# Reviewing a minibinder against a ThuA-like domain

The site on this ThuA-like domain-containing protein from Actinomycetes posed a problem of mixed chemistry. Leucines and a methionine lay among aspartates and arginines, so a binder had to cover nonpolar surface while accommodating the charges beside it.

Target sequence: MTHNKNALVVVNGDDIHHDLLTASLVYQQLGIEAGLVTRRGMGMNRFVDARPETADADTYLLYTSGGLFPTAQQQALSDAVRAGKGLVGIHGANILGWEGDGLDPADRPMFELLGNGYLSHGPGHHEGRHTIEIVGEHPITEGIADFELFDEYYEFELADDDVQVLARRHRADGVEIPVMYAREAGAGRVVYLALGHDLRSWGEPPVRELVRRALLWTAGAL

Starting design, a 64-residue minibinder: MFDFDDEDDQLFLKLAVNQLRKYFPGISKEEAREEIKRLLNKDGYTEDTIIEAFLENYKEYLKR

Computed backbone of the complex, before any changes:
């Protein structure tokens, strides 16, 4: 099905733990499978220095892990999303800087736009089997059953209580950890998905479907 | 065409070097950089074909 909508997959980062270029191909393919015209872009300066494919996108998907992302570029992305562009942040897109006992002020625009910032892997080993519970009702999750997968454990700080949690996992001590949520930022639709470290997650059918639907929903086609 | 003065193409080079060194840990940063530059200057090679090759190497890496 073709939706006459554009998506842009943006990669950025500087760590060796994430195969950012490989991920860009995976997520571009998911956008194509969803029926979106889907392109890939490198770097975050594109939000300040408007390029045709960046300006034409109805939604952006960020697969990032650290890397250069100055406040002005974060603010430009925030302005675009709040004006109506969609945003899907995957996994490391929430990796922001912390200074002392709080968020680095330089990363405030991204923290508020995405709705969360990375804290830790939580207690114990940094990766393992997840039991994912789908929660509530949302077009993104309609008909998707609970599932299991292997991935990194992410724990993060929510910026506000304005999210609709779509999926969560349970720690052994009973604590519930969100793994996917939706929210609105101004006129834009925003989704964050904590899952997606590598092919052990990217290859899972329910994860692929959640990403396809997140792209559609944030583009206004779902 | 890849442009060594373009900021986005420089980011691609940096990321490609990092991924190449992950898959082939005996290669130096300088050797990896020269190999990626060499591929980008060859007819028939693009950023996309390099990324596709990384997917195949990544699948092999996961078997370890």
């Amino acid at each position: 099905m073709t939706h006459n909508k554009n998506a842009l997959v943006v990669v950025n980062g500087d760590d060796i733990h994430h195969d950012l270029l490989t991920a860009s191909l995976v997520y571009q393919q998911l956008g194509i499978e969803a029926g979106l015209v889907t392109r890939r872009g490198m770097g975050m300066n594109r939000f300040v220095d408007a390029r045709p494919e960046t300006a034409d996108a109805d939604t952006y998907l960020l697969y990032t892990s650290g890397g250069l992302f100055p406040t002005a570029q974060q603010q430009a992305l925030s302005d675009a999303v709040r004006a109506g562009k969609g945003l899907v942040g995957i996994h490391g897109a929430n990796i922001l800087g912390w200074e002392g006992d709080g968020l680095d002020p330089a990363d405030r625009p991204m923290f508020e736009l995405l709705g969360n910032g990375y804290l830790s892997h939580g207690p114990g080993h940094h990766e393992g089997r997840h039991t994912i519970e789908i929660v509530g009702e949302h077009p993104i999750t309609e008909g998707i059953a609970d599932f299991e997968l292997f991935d990194e454990y992410y724990e993060f700080e929510l910026a506000d209580d304005d999210v609709q949690v779509l999926a969560r996992r349970h720690r052994a001590d009973g604590v519930e950890i969100p793994v996917m949520y939706a929210r609105e930022a101004g006129a834009g639709r925003v989704v964050y998905l904590a899952l997606g470290h590598d092919l052990r997650s990217w290859g899972e059918p329910p994860v692929r479907e959640l990403v396809r639907r997140a792209l559609l929903w944030t583009a206004g086609a779902l | 065409m890849f442009d060594f003065d373009d900021e986005d193409d420089q980011l691609f080079l940096k990321l490609a070097v990092n991924q190449l060194r992950k898959y082939f840990p005996g290669i130096s940063k300088e050797e990896a950089r020269e190999e990626i530059k060499r591929l980008l200057n060859k007819d028939g090679y693009t950023e996309d074909t390099i990324i596709e090759a990384f997917l195949e190497n990544y699948k092999e890496y996961l078997k370890r």

The design met the site mainly through its first and third helices. Each candidate carried one mutation and was compared with the baseline, the best design up to that point. All structures and binding effects came from computation, and none was tested experimentally.

## 1. K to R at position 59

Binder K59, on helix 3, only grazed target L199. With arginine there, predicted affinity was essentially unchanged. The new side chain made the same glancing contact, probably too marginal for an exchange of positive residues to matter. The baseline kept lysine.

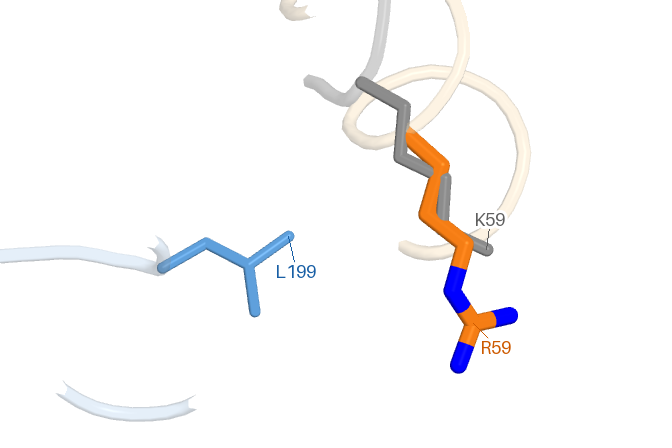
K to R at position 59 beside target L199, with the old side chain gray, the new one orange and target residues blue. Each close-up shows one of several predicted models, with close polar atoms joined by dashes; the description keeps to bonds found in a majority of the models.

## 2. F to R at position 12

Binder F12, on helix 1, rested against target L21. Arginine gave a far lower predicted affinity and was dropped. No reliable pose emerged, leaving its contacts unknown. Plausibly, a positive charge was a poor substitute for a nonpolar ring so near the target's own R46 and R51.

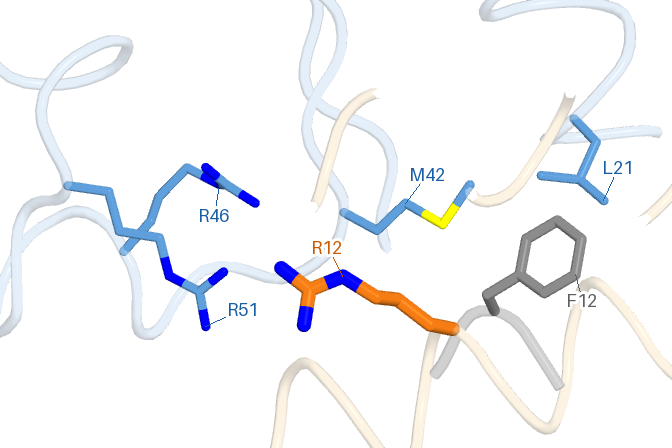
F to R at position 12, with target L21, M42, R46 and R51.

## 3. L to G at position 11

On helix 1, binder L11 lay against target N12 and M42. Predicted affinity fell with glycine, so leucine stayed. Glycine made no consistent contact with the target. Removing the side chain likely left M42 less covered, and glycine's flexibility may also have loosened the helix.

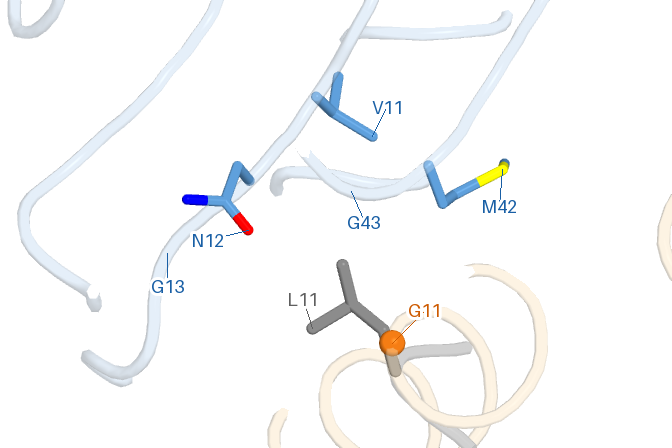
L to G at position 11, with target V11, N12, G13, M42 and G43.

## 4. L to F at position 11

Phenylalanine next replaced the same leucine over target N12 and M42. This candidate had a lower predicted affinity and was set aside. The ring kept both contacts and reached target G43, but binder D8 lost its salt bridge to target R46, and binder Y58 its packing on target D19. The extra bulk may have unsettled the wider interface.

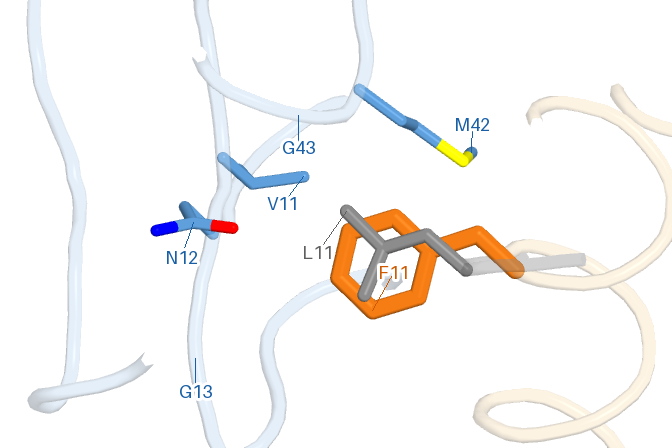
L to F at position 11, shown against target N12, M42 and G43.

## 5. Q to L at position 19

Binder Q19, on helix 1, contacted target D19 and L21 and hydrogen-bonded to T22 and the L21 backbone. Leucine lowered predicted affinity and was not kept. It retained only the packing on L21. A hydrocarbon side chain cannot replace an amide's hydrogen bonds, which likely explained the loss.

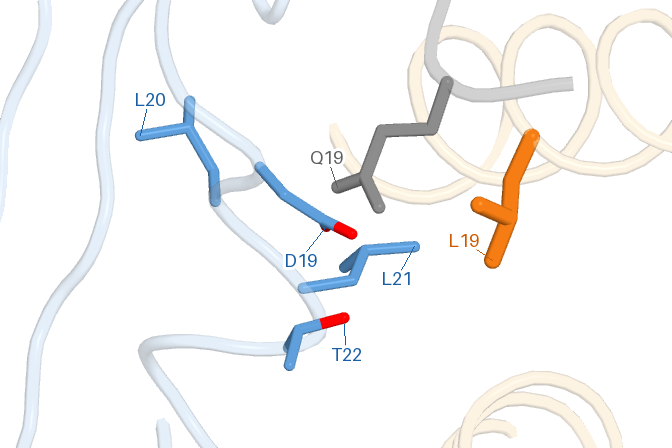
Q to L at position 19, with target D19, L20, L21 and T22.

## 6. F to V at position 12

Valine took the place of the binder ring that covered target L21. Predicted affinity was lower, and the baseline stood. Valine touched target M42 instead. Binder D8 gained hydrogen bonds to the target backbone, but the interactions of binder Q19 with target T22, D48 with target R40, and F54 with target L21 disappeared. Valine was probably too short to hold the original arrangement.

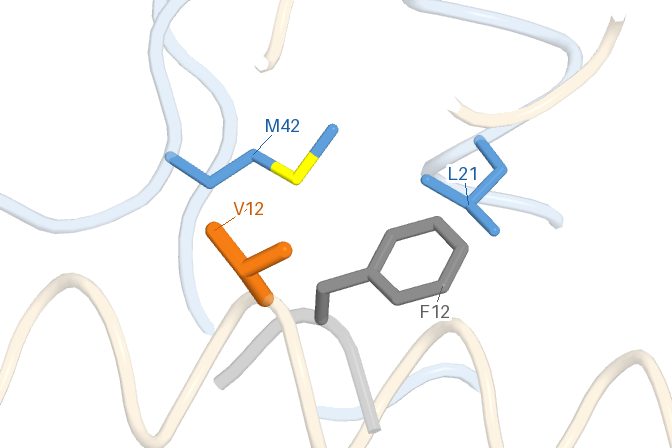
F to V at position 12, near target L21 and M42.

## 7. L to M at position 15

Binder L15, on helix 1, sat against target L20 and L21. With methionine, predicted affinity was higher, and this candidate became the baseline.

M15 kept both leucines and also reached target V11, N12 and M42, while binder Q19 gained a hydrogen bond to the target T22 backbone. The longer, unbranched side chain apparently fitted this mostly nonpolar patch more fully. That seemed to outweigh the loss of binder D6's salt bridge to target R51, along with the packing of binder D8 on M42 and L11 on N12.

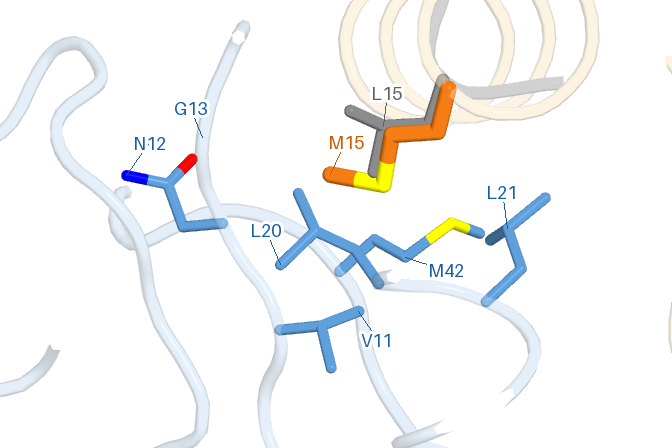
L to M at position 15, among target V11, N12, L20, L21 and M42.

## 8. Y to H at position 58

On helix 3, binder Y58 lay against target D19, D198 and L199. Histidine brought a large rise in predicted affinity and joined M15 in the baseline.

H58 preserved those contacts, added target T22 and W202, and hydrogen-bonded to D19 and the L199 backbone. Binder Y23 also settled against target D19. The smaller ring likely nested more closely, placing its nitrogens within reach of polar partners that tyrosine had not bonded to.

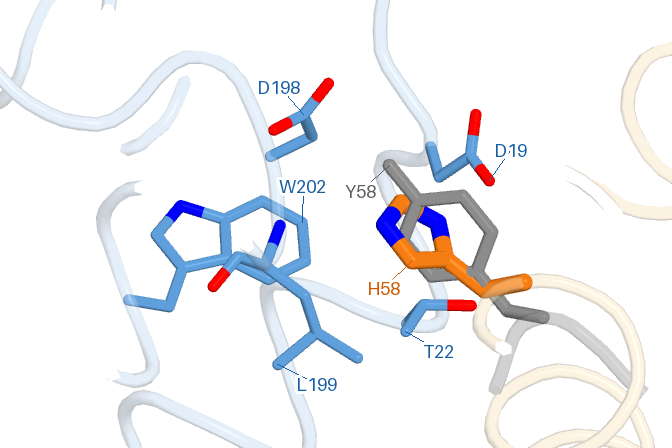
Y to H at position 58, surrounded by target D19, T22, D198, L199 and W202.

## 9. E to D at position 7

Binder E7, early in helix 1, just brushed target N45. Shortening it to aspartate left predicted affinity about level. D7 had no lasting target contact, suggesting that the original touch had contributed little. Glutamate remained.

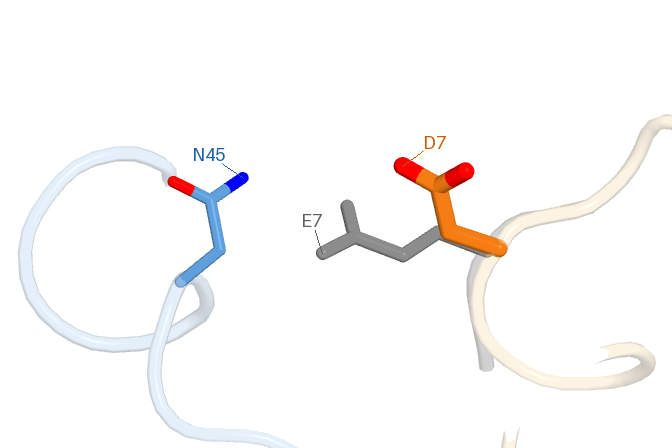
E to D at position 7, near target N45.

## 10. L to Y at position 55

Binder L55, on helix 3, contacted target T22 and L199. Tyrosine made no clear difference to predicted affinity and was not adopted. The ring kept T22 but exchanged L199 for target L25 and V26, and binder N18 gained a hydrogen bond to the target D15 backbone. One nonpolar contact surface seemed to compensate for another.

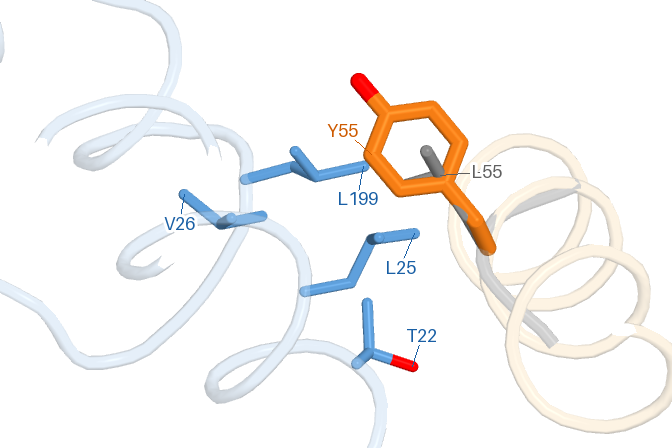
L to Y at position 55, with target T22, L25, V26 and L199.

## 11. L to D at position 11

In the current baseline, binder L11 packed against target M42. Predicted affinity dropped sharply with aspartate, which was discarded. D11 touched target G43 instead, and binder E7 moved against target N45. Aspartate probably both gave up the methionine contact and put a charge where water was harder to reach.

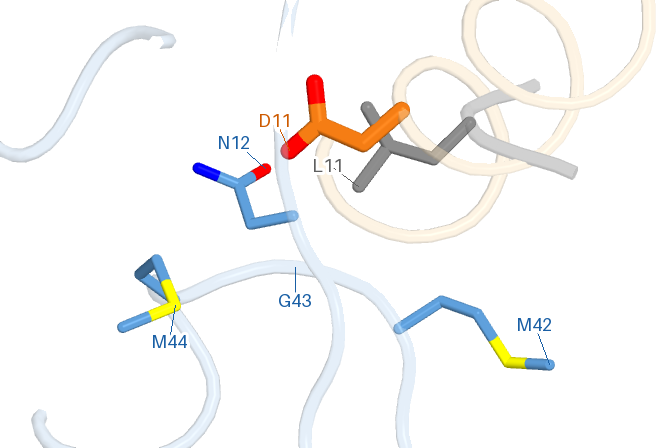
L to D at position 11, with target N12, M42, G43 and M44.

## 12. L to K at position 55

Lysine replaced the binder leucine spanning target T22 and L199. The result was a much lower predicted affinity, so leucine was retained. K55 held no stable target contact. Although binder D48 gained packing on target L25, binder Q19 lost its hydrogen bond to the target L20 backbone, K22 its packing on target D19, and Y23 its hydrogen bond to D19. The charge likely favored solvent over this largely nonpolar surface.

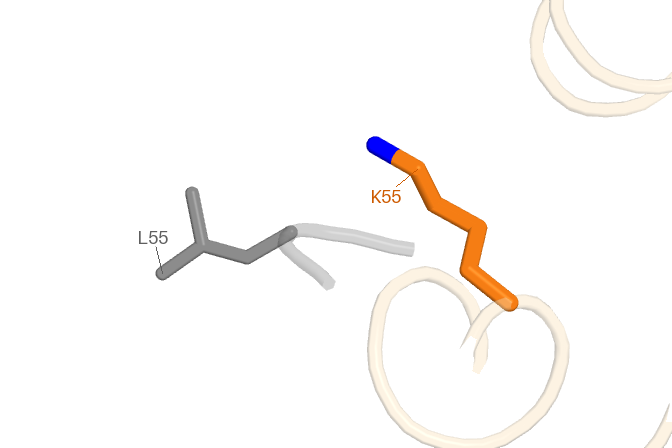
L to K at position 55, with the old binder laid onto the new pose and no target residue close enough to draw.

## 13. F to L at position 54

Binder F54, on helix 3, leaned on target L21. Predicted affinity held roughly steady with leucine, and the baseline was unchanged. L54 only skimmed target L21 and T22, while binder H58 traded its hydrogen bond to the L199 backbone for one to T22. The ring appeared dispensable, perhaps because other binder residues also covered L21.

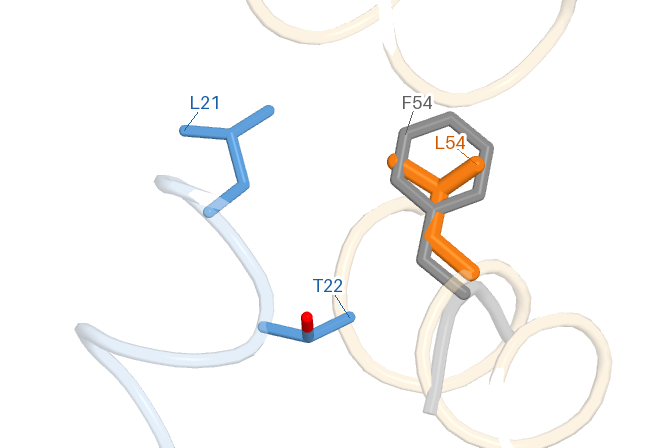
F to L at position 54, beside target L21 and T22.

## 14. L to Q at position 55

Glutamine was substituted for binder L55, which touched target T22 and L199. Predicted affinity went down, and the mutation was left behind. Q55 kept T22 but lost L199, while binder N18 gained contact with target D15. Unlike tyrosine, glutamine found no replacement nonpolar partner, though its neutral amide seemed less disruptive than lysine's charge.

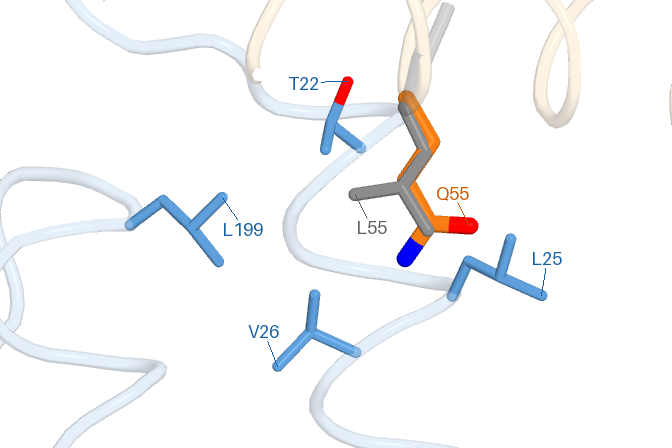
L to Q at position 55, with target T22, L25, V26 and L199.

## 15. Q to E at position 19

Binder Q19 now lay against target D19 and hydrogen-bonded to T22 and the backbones of L20 and L21. Glutamate made predicted affinity far lower and was rejected. The pose was too uncertain to assign contacts. Despite its similar shape, glutamate lacks the amide's hydrogen-bond donor, and its charge would be expected to repel target D19.

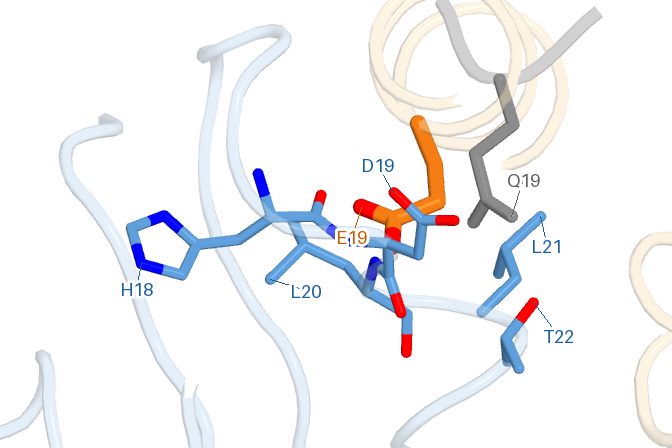
Q to E at position 19, laid onto the earlier design's pose, with target H18, D19, L20, L21 and T22.

## 16. D to K at position 5

Binder D5, in the loop before helix 1, had no persistent target contact. Reversing its charge had little effect on predicted affinity, and aspartate stayed. Lysine likewise stood clear of the target, which probably explained the tolerance. Binder N18 gained a hydrogen bond to the target D15 backbone without evident benefit.

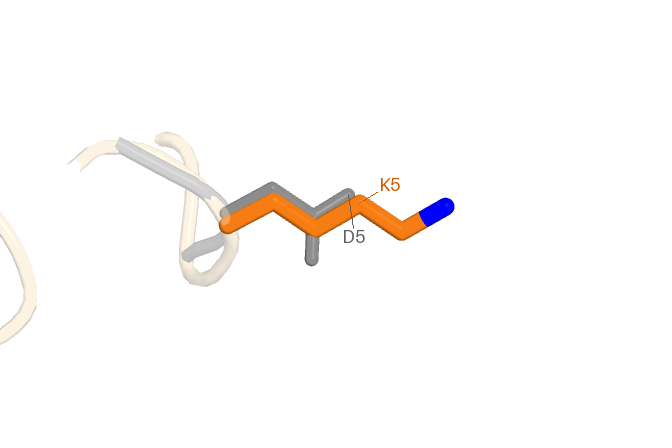
D to K at position 5, with no target residue close enough to draw.

## 17. I to Y at position 51

Binder I51, on helix 3, fitted against target L21 and L25. With tyrosine, predicted affinity was much lower, and the baseline kept isoleucine.

Y51 still touched both leucines, and binder N18 gained hydrogen bonds to target D14 and D15. However, binder Q19 lost its bonds to the target L20 and L21 backbones, and binder K22 its salt bridge to target D19. The larger ring may have wedged helix 1 away from those partners.

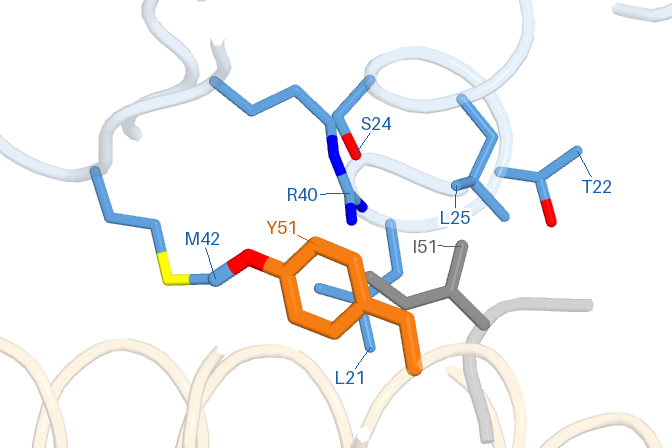
I to Y at position 51, with target L21, T22, S24, L25, R40 and M42.

## 18. D to P at position 8

Binder D8, near the start of helix 1, formed salt bridges with target R46 and R51. Proline caused a steep fall in predicted affinity and was not carried forward.

P8 made no consistent target contact, and the pose shifted. Binder D5 reached target N45 and binder N18 bonded to the target D15 backbone, but binder Q19's bonds to the L20 and L21 backbones and binder K22's salt bridge were lost. Charge removal and proline's backbone constraint could both have contributed, and this mutation could not separate them.

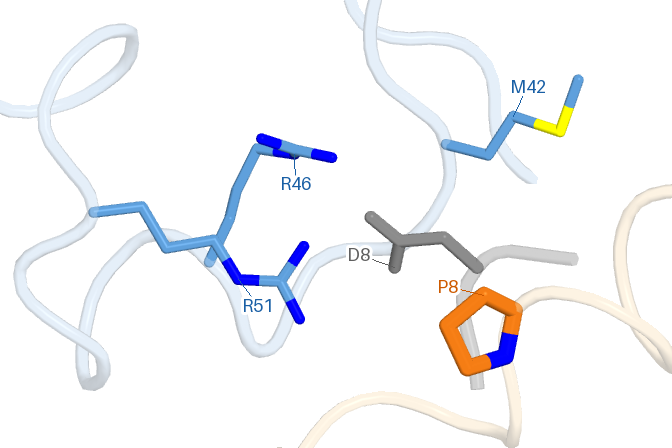
D to P at position 8, with target M42, R46 and R51.

## The resulting design

The best design was candidate 8, combining L to M at position 15 with Y to H at position 58. Its interface was modeled with confidence, and its predicted affinity was far higher than that of the starting design.

Final sequence: MFDFDDEDDQLFLKMAVNQLRKYFPGISKEEAREEIKRLLNKDGYTEDTIIEAFLENHKEYLKR

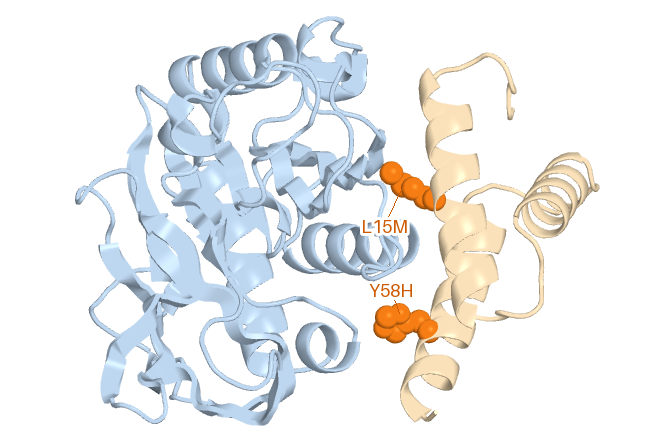
The whole final complex, with the target pale blue, the binder pale orange and the side chains that differ from the start as orange spheres.

## What this target wants from a binder

The predictions favored well-fitted nonpolar side chains over target L20, L21, L25 and M42: leucine at binder position 11, phenylalanine at 12, methionine at 15 and isoleucine at 51. Position 55 accepted leucine or tyrosine, apparently needing a hydrophobic surface to lay against the target.

Around target D19, they favored side chains able to donate hydrogen bonds, chiefly glutamine at binder position 19 and histidine at 58, which also reached target L199. Binder K22 and Y23 supported that network in the models, though neither was mutated. Aspartate at position 8 suited target R46 and R51, while positions 5, 7, 54 and 59 tolerated the one substitution tried at each.

The predictions argued against charges at binder positions 11, 12, 19 and 55, much smaller residues at 11 and 12, aromatic bulk at 11 and 51, leucine at 19, glutamine at 55 and proline at 8. Added contacts were a poor guide when they came at the expense of the hydrogen bonds and salt bridges already in place.